# Minibinder contacts with a histone family DNA-binding protein

A single histidine sits among the many arginines of the site examined here, on a histone family DNA-binding protein from Clostridia. The site spans strands, loops and a helix, and a helical minibinder of 94 residues is modelled against it. All structures and outcomes described below are computed predictions, plausible but untested by experiment.

Target sequence: MCAIKREAVNTKEAVALVARRMGCYAKDARELLLEHFPTVITEAVSQGKKVHLAGLGTFYPRRGRKGLRVAFRPARGLIRAVREKADK

Starting binder sequence: GLPDTLDRIEELVNMGELEQALALADAAVDAYPGNKYVQYDLEMVHDAFETAIKEAKQELRAAGGTDKALIAEIRQFKRDKAFAKRLMVKNANQ

Co-folded model of the target and the binder:
């Protein structure tokens, strides 16, 4: 176990980062990220609809041999931004 | 085989390599005519071009509406989206 090196931003950290950027309480960011946003995705994708969030990407239903799953494709701007920062 | 091809099309879409994804989907229609999983991937590719057009149009507006490279890219995406739609119709009729 690598206790001193973190390889991921976990749920608590992601909530805190978003709350700081918004200038809101962590409770509010948690409700947005963990309750309301997932509910919107679940309800839309289960009905065969996509959820397109400019700058982030698109959640969509993908039907395959293994049944229906929730898939995600990143926005082109996100792909570029990540590549540019990783190339430094 | 077909499972690997379907996975590769999705991988290319997620990398933003939409024209390569379309080319592979075109080949998949020829290799597996009328296949429903190929149809699902064609729909995915078509939707990916649709959102890429919307995103590139936003970039064009942010650049002042005169970026010739972006204008050309949007025109090509529209042609590619139309081609993907034709593949969807072709595969559905097989």
């Amino acid at each position: 176990m690598c206790a001193i090196k973190r390889e991921a931003v976990n749920t608590k950290e992601a909530v805190a980062l978003v709350a700081r950027r918004m200038g809101c309480y962590a409770k509010d960011a948690r409700e947005l990220l963990l309750e309301h946003f997932p509910t919107v995705i679940t309800e839309a994708v289960s009905q065969g609809k996509k959820v397109h969030l400019a700058g982030l990407g698109t959640f969509y239903p993908r039907r395959g041999r293994k049944g229906l799953r929730v898939a995600f494709r990143p926005a082109r701007g996100l792909i570029r931004a990540v590549r540019e920062k990783a190339d430094k | 085989g077909l499972p690997d091809t379907l996975d590769r099309i999705e991988e290319l879409v997620n990398m933003g390599e939409l024209e390569q994804a379309l080319a592979l989907a075109d080949a998949a229609v020829d290799a597996y005519p009328g296949n429903k999983y190929v149809q699902y991937d064609l729909e995915m590719v078509h939707d990916a071009f649709e959102t890429a057009i919307k995103e590139a149009k936003q970039e064009l507006r942010a650049a002042g509406g005169t970026d010739k490279a972006l204008i050309a890219e949007i025109r090509q995406f529209k042609r590619d989206k139309a081609f993907a739609k034709r593949l969807m119709v072709k595969n559905a009729n097989q």

Each design is made from, and compared with, the parent sequence, meaning the best binder up to that point.

## The strand surface and the R65 loop

With V13S+T51D, binding is predicted to improve over the starting sequence. On binder helix 3, T51 only rests against target H52. Aspartate keeps that contact and adds salt bridges to target K50 and R73 and a hydrogen bond to T58, while the smaller S13, on binder helix 1, largely withdraws from target R73. An acid between two basic side chains is the likelier source of the gain, although the mutations are not separated. Both are carried forward.

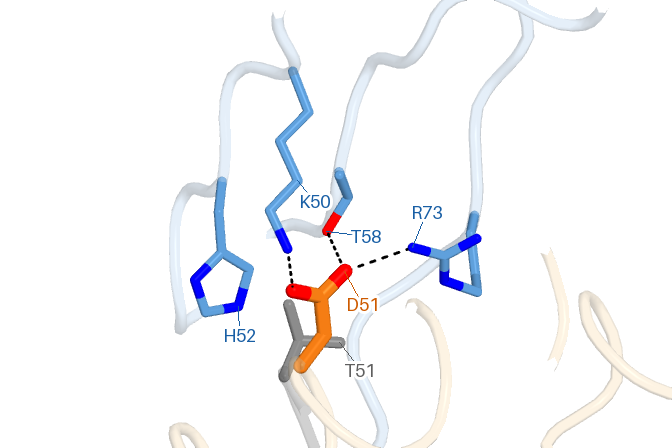
T51D beside target K50, H52, T58 and R73, with the old side chain in gray, the new in orange and target residues in blue. Only one of the repeated predictions is pictured each time, with dashes for its possible hydrogen bonds; the text goes by what most predictions agree on, which may be fewer bonds.

Introducing P3Q leaves predicted affinity about the same. The proline, early in binder helix 1, lies against target R65, which glutamine only grazes. This loop contact appears to contribute little, and the parent sequence is retained.

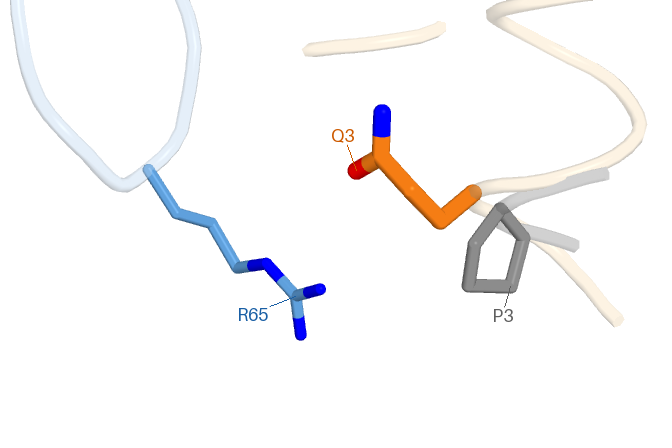
P3Q beside target R65.

## The target helix and its neighbouring strands

The A56I+E59D design has a lower modelled affinity than the parent sequence. On binder helix 3, isoleucine meets target R76 more fully than alanine does. However, binder E59 pairs with both target R76 and R80, and the shorter aspartate reaches only R80. The added packing may not repay the lost salt bridge, and neither mutation is kept.

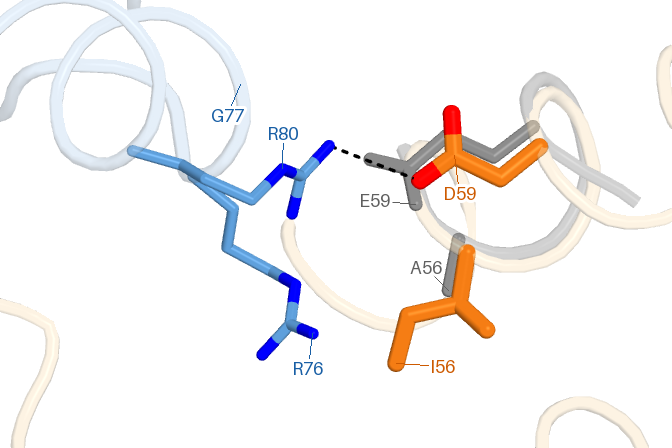
A56I+E59D with target R76, G77 and R80.

E10L+E55N is predicted to be strongly affinity-reducing. In the parent sequence, E10 on binder helix 1 forms salt bridges with target R62 and R69. E55, on binder helix 3, lies against target A54, A75 and R76, with hydrogen bonds to H52 and the R76 backbone. The variant cannot be placed reliably on the target, which suggests that at least one of these glutamates anchors the complex.

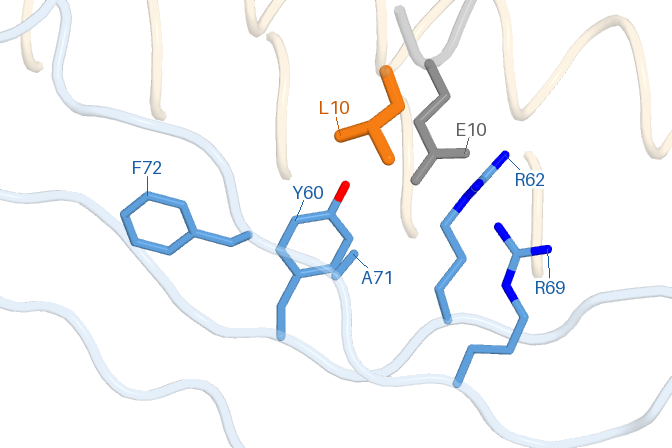
E10L with target Y60, R62, R69, A71 and F72.

With E55T+E73D, computed binding deteriorates sharply, and again no dependable bound arrangement emerges. Threonine is probably too short to reproduce the hydrogen bonds of binder E55, and shortening E73, on binder helix 4, may break its salt bridge to target R76. Both rejected designs replace E55, which implicates it without isolating it.

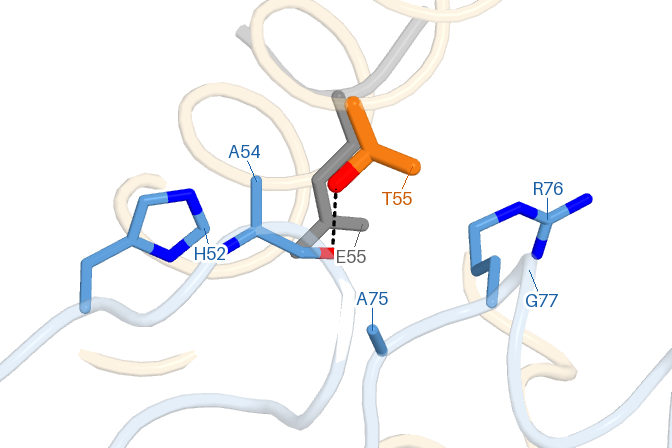
E55T with target H52, A54, A75, R76 and G77.

## Along binder helix 3

Introducing A48F+E50I decreases predicted affinity. Phenylalanine preserves the alanine's contact with target R73 and extends to Y60, while binder position 50 only brushes target K50 before and after. The contacts do not explain the decline, although removing an acid near so basic a surface could contribute. The parent sequence stands.

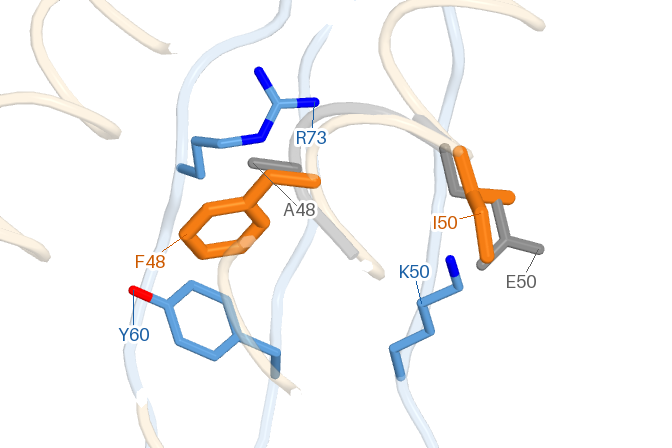
A48F+E50I near target K50, Y60 and R73.

The affinity of the Y37Q design appears, in the prediction, far lower than that of the parent sequence. Binder Y37 lies against G64 and R65 in a target loop, whereas glutamine finds no lasting contact. A flat aromatic ring suits the exposed backbone of a glycine and the long side chain of an arginine, and a flexible amide probably cannot supply that surface.

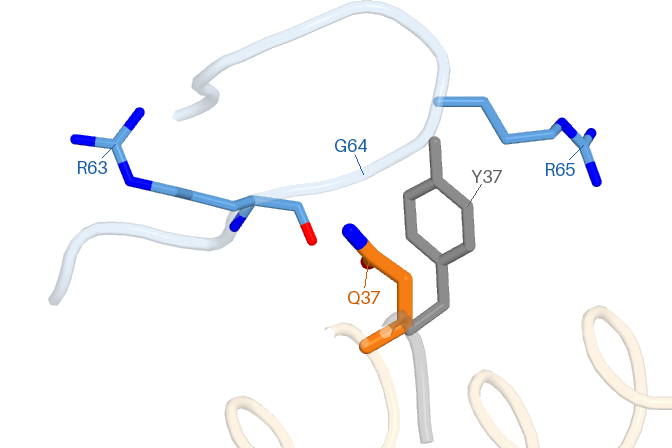
Y37Q beside target R63, G64 and R65.

The prediction for Y40W+E59R is a large loss of affinity. Tryptophan keeps the tyrosine's contact with target R63 and adds G64. Arginine, however, forfeits the salt bridges to target R76 and R80 and brings a positive charge close to R80. Binder D51, K54 and E55 also lose contacts with target H52, suggesting a shifted interface. Charge reversal is the more plausible cause, though the tryptophan may share responsibility.

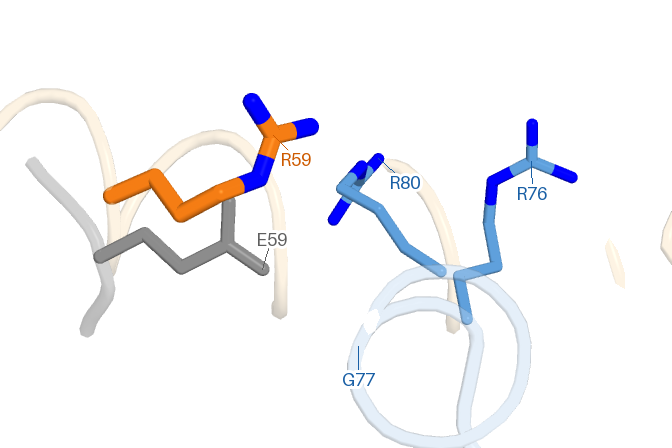
E59R with target R76, G77 and R80.

With D47S, modelled binding improves over the parent sequence. The aspartate's salt bridges to target K50 and R73 give way to a serine hydrogen bond to K50. Meanwhile, binder E50 gains a salt bridge to target K50, and binder N14 a hydrogen bond to target Y60. One reading is that binder D47, E50 and D51 crowd too much negative charge around the same partners, and that a small neutral residue lets the others settle. D47S joins the parent sequence.

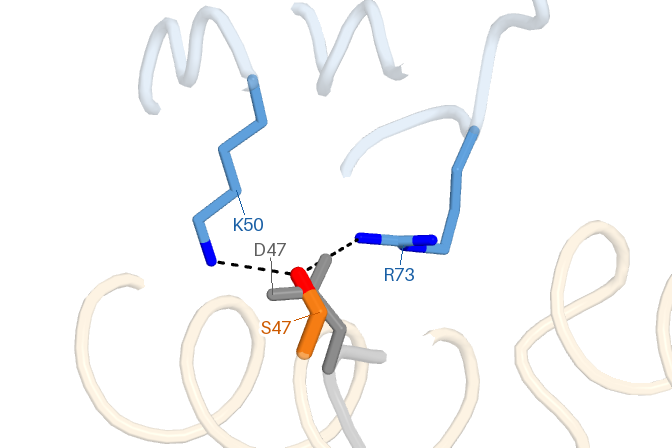
D47S with target K50 and R73.

Introducing Y37D greatly decreases expected affinity. Aspartate scarcely reaches target G64 and R65, and binder helix 1 loses hydrogen bonds to target Y60 and R62. Even beside an arginine, negative charge seems unable to replace the packing of the ring.

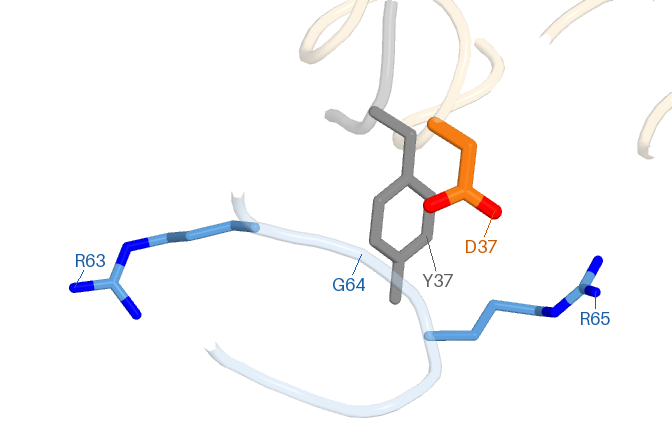
Y37D beside target R63, G64 and R65.

The P3Y+D51T design is predicted to bind more weakly than the parent sequence. Tyrosine makes fuller contact with target R65 than proline does, but restoring threonine removes the salt bridges to target K50 and R73 and the hydrogen bond to T58. Binder K54 and E55 also lose interactions with target H52, although E55 now leans on it. The result supports a role for binder D51, which stays in place.

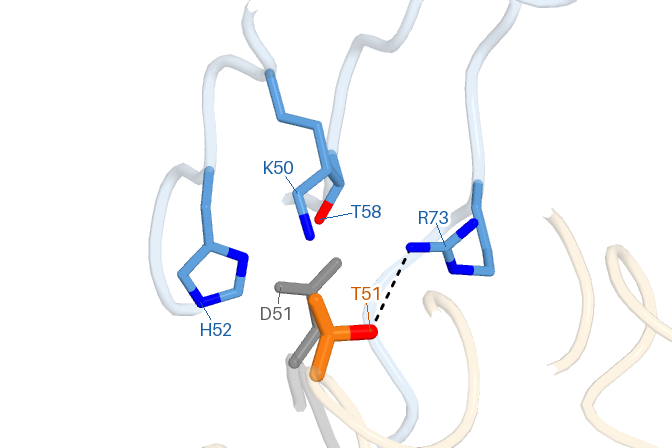
D51T with target K50, H52, T58 and R73.

## Binder helices 1 and 3 across the strands and loops

N14Q+K54I is computed to be affinity-enhancing. Glutamine, one methylene longer than asparagine, keeps the hydrogen bond to target Y60 and the packing against R73, and also reaches the backbone of F72 with a new hydrogen bond. Isoleucine preserves the lysine's contact with target H52 while removing a positive charge close to target K50. Better reach and reduced repulsion may both contribute, and the pair is carried forward.

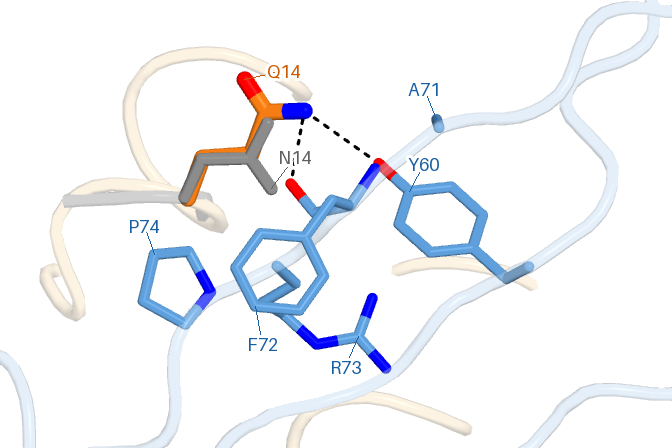
N14Q with target Y60, A71, F72, R73 and P74.

With P3Q in this new background, predicted binding holds roughly steady. Proline and glutamine both merely skim target R65, as befits a position at the rim of the interface. The proline is retained.

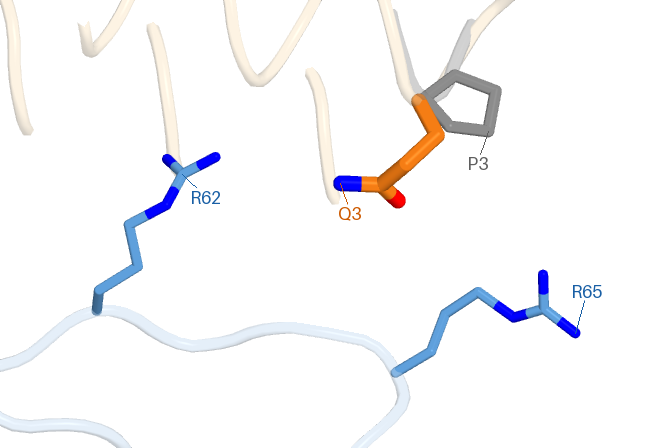
P3Q near target R62 and R65.

Introducing P3R+Y37E lowers modelled affinity considerably. The new arginine sits close to the like charge of target R65, while glutamate gives up the tyrosine's packing on the loop and hardly meets R65. Repulsion may add to the loss, but the earlier single mutations of binder Y37 suggest that removing the ring would be enough.

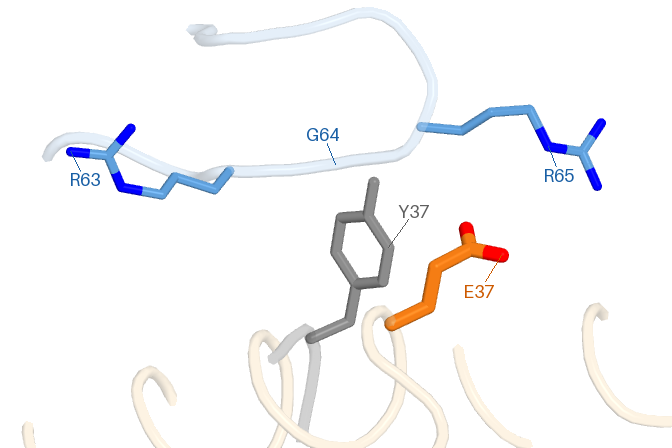
Y37E beside target R63, G64 and R65.

The D7A+Q58L design has a far lower predicted affinity than the parent sequence, and its position on the target is uncertain. Before mutation, D7 on binder helix 1 has only marginal contact with target R62, as does Q58 on helix 3 with target A54. Such slight contacts do not explain so large an effect, and neither mutation can be singled out.

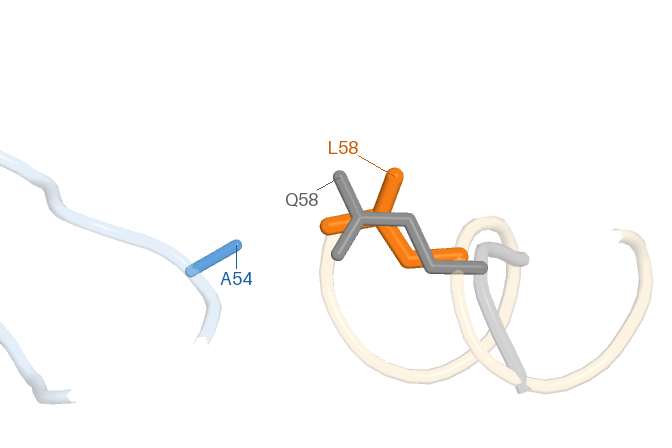
Q58L near target A54, with the variant superimposed on the pose of the parent sequence.

E10R is predicted to be severely affinity-reducing. The glutamate forms salt bridges with target R62 and R69 and a hydrogen bond with Y60. Arginine still lies against R62 but replaces attraction with repulsion, and binder Q14 loses its contacts with target Y60 and R73. This single mutation supports the inference that the position needs an acid, in agreement with the earlier design containing E10L.

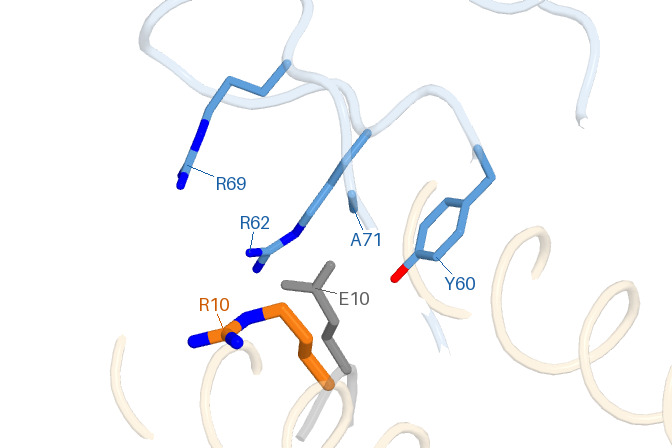
E10R with target Y60, R62, R69 and A71.

With R8L+S47D, binding is expected to deteriorate relative to the parent sequence. Position 8, on binder helix 1, has no persistent target contact as either residue. The restored aspartate loses the serine's hydrogen bond to target K50 and makes only glancing contact with K50 and R73. This agrees with the earlier gain from D47S alone, though an indirect effect of R8L cannot be excluded. Neither mutation is kept.

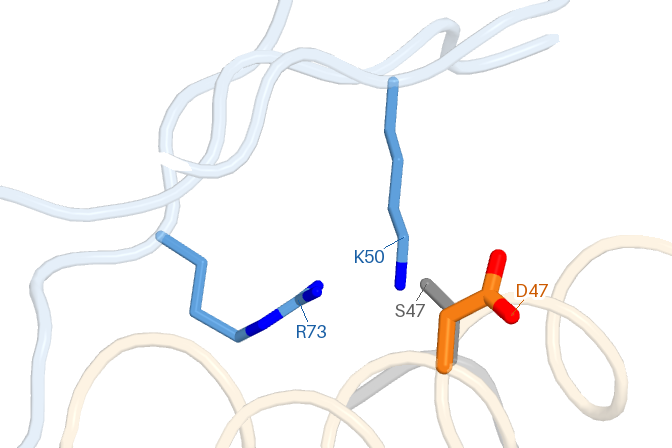
S47D with target K50 and R73.

## The interface as a whole

The best design overall carries V13S+N14Q+D47S+T51D+K54I. Its interface is modelled with confidence, and it is predicted to bind far better than the starting binder.

Final binder sequence: GLPDTLDRIEELSQMGELEQALALADAAVDAYPGNKYVQYDLEMVHSAFEDAIIEAKQELRAAGGTDKALIAEIRQFKRDKAFAKRLMVKNANQ

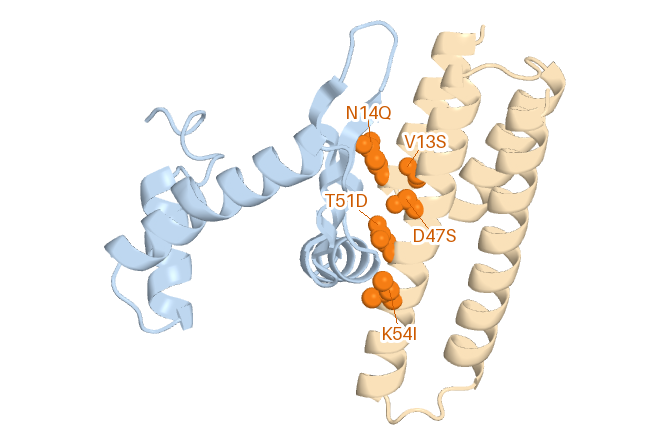
The final complex, with the target in pale blue, the binder in pale orange and side chains that differ from the start as orange spheres.

The predictions favor a binder whose acids each reach specific partners on this basic surface. Binder E10 pairs with target R62 and R69, and binder D51 with target K50 and R73. At the target helix, the length of glutamate appears useful, letting binder E59 span R76 and R80 and binder E55 link H52 to the R76 backbone. Of these four positions, only E10 is tested by a single mutation.

Elsewhere, the predictions favor uncharged side chains: an aromatic ring at binder position 37 against target G64 and R65, and a small hydrogen-bonding residue at 47 beside target K50. On joint evidence, they also favor a long amide at binder position 14 that reaches the target F72 backbone, and a hydrophobic residue at 54 against target H52. Binder position 3 tolerates glutamine without benefit.

The predictions argue against placing positive charges opposite the target's arginines, shortening or removing the anchoring glutamates, replacing the ring of binder Y37 with a smaller polar group, and crowding another acid beside binder E50 and D51.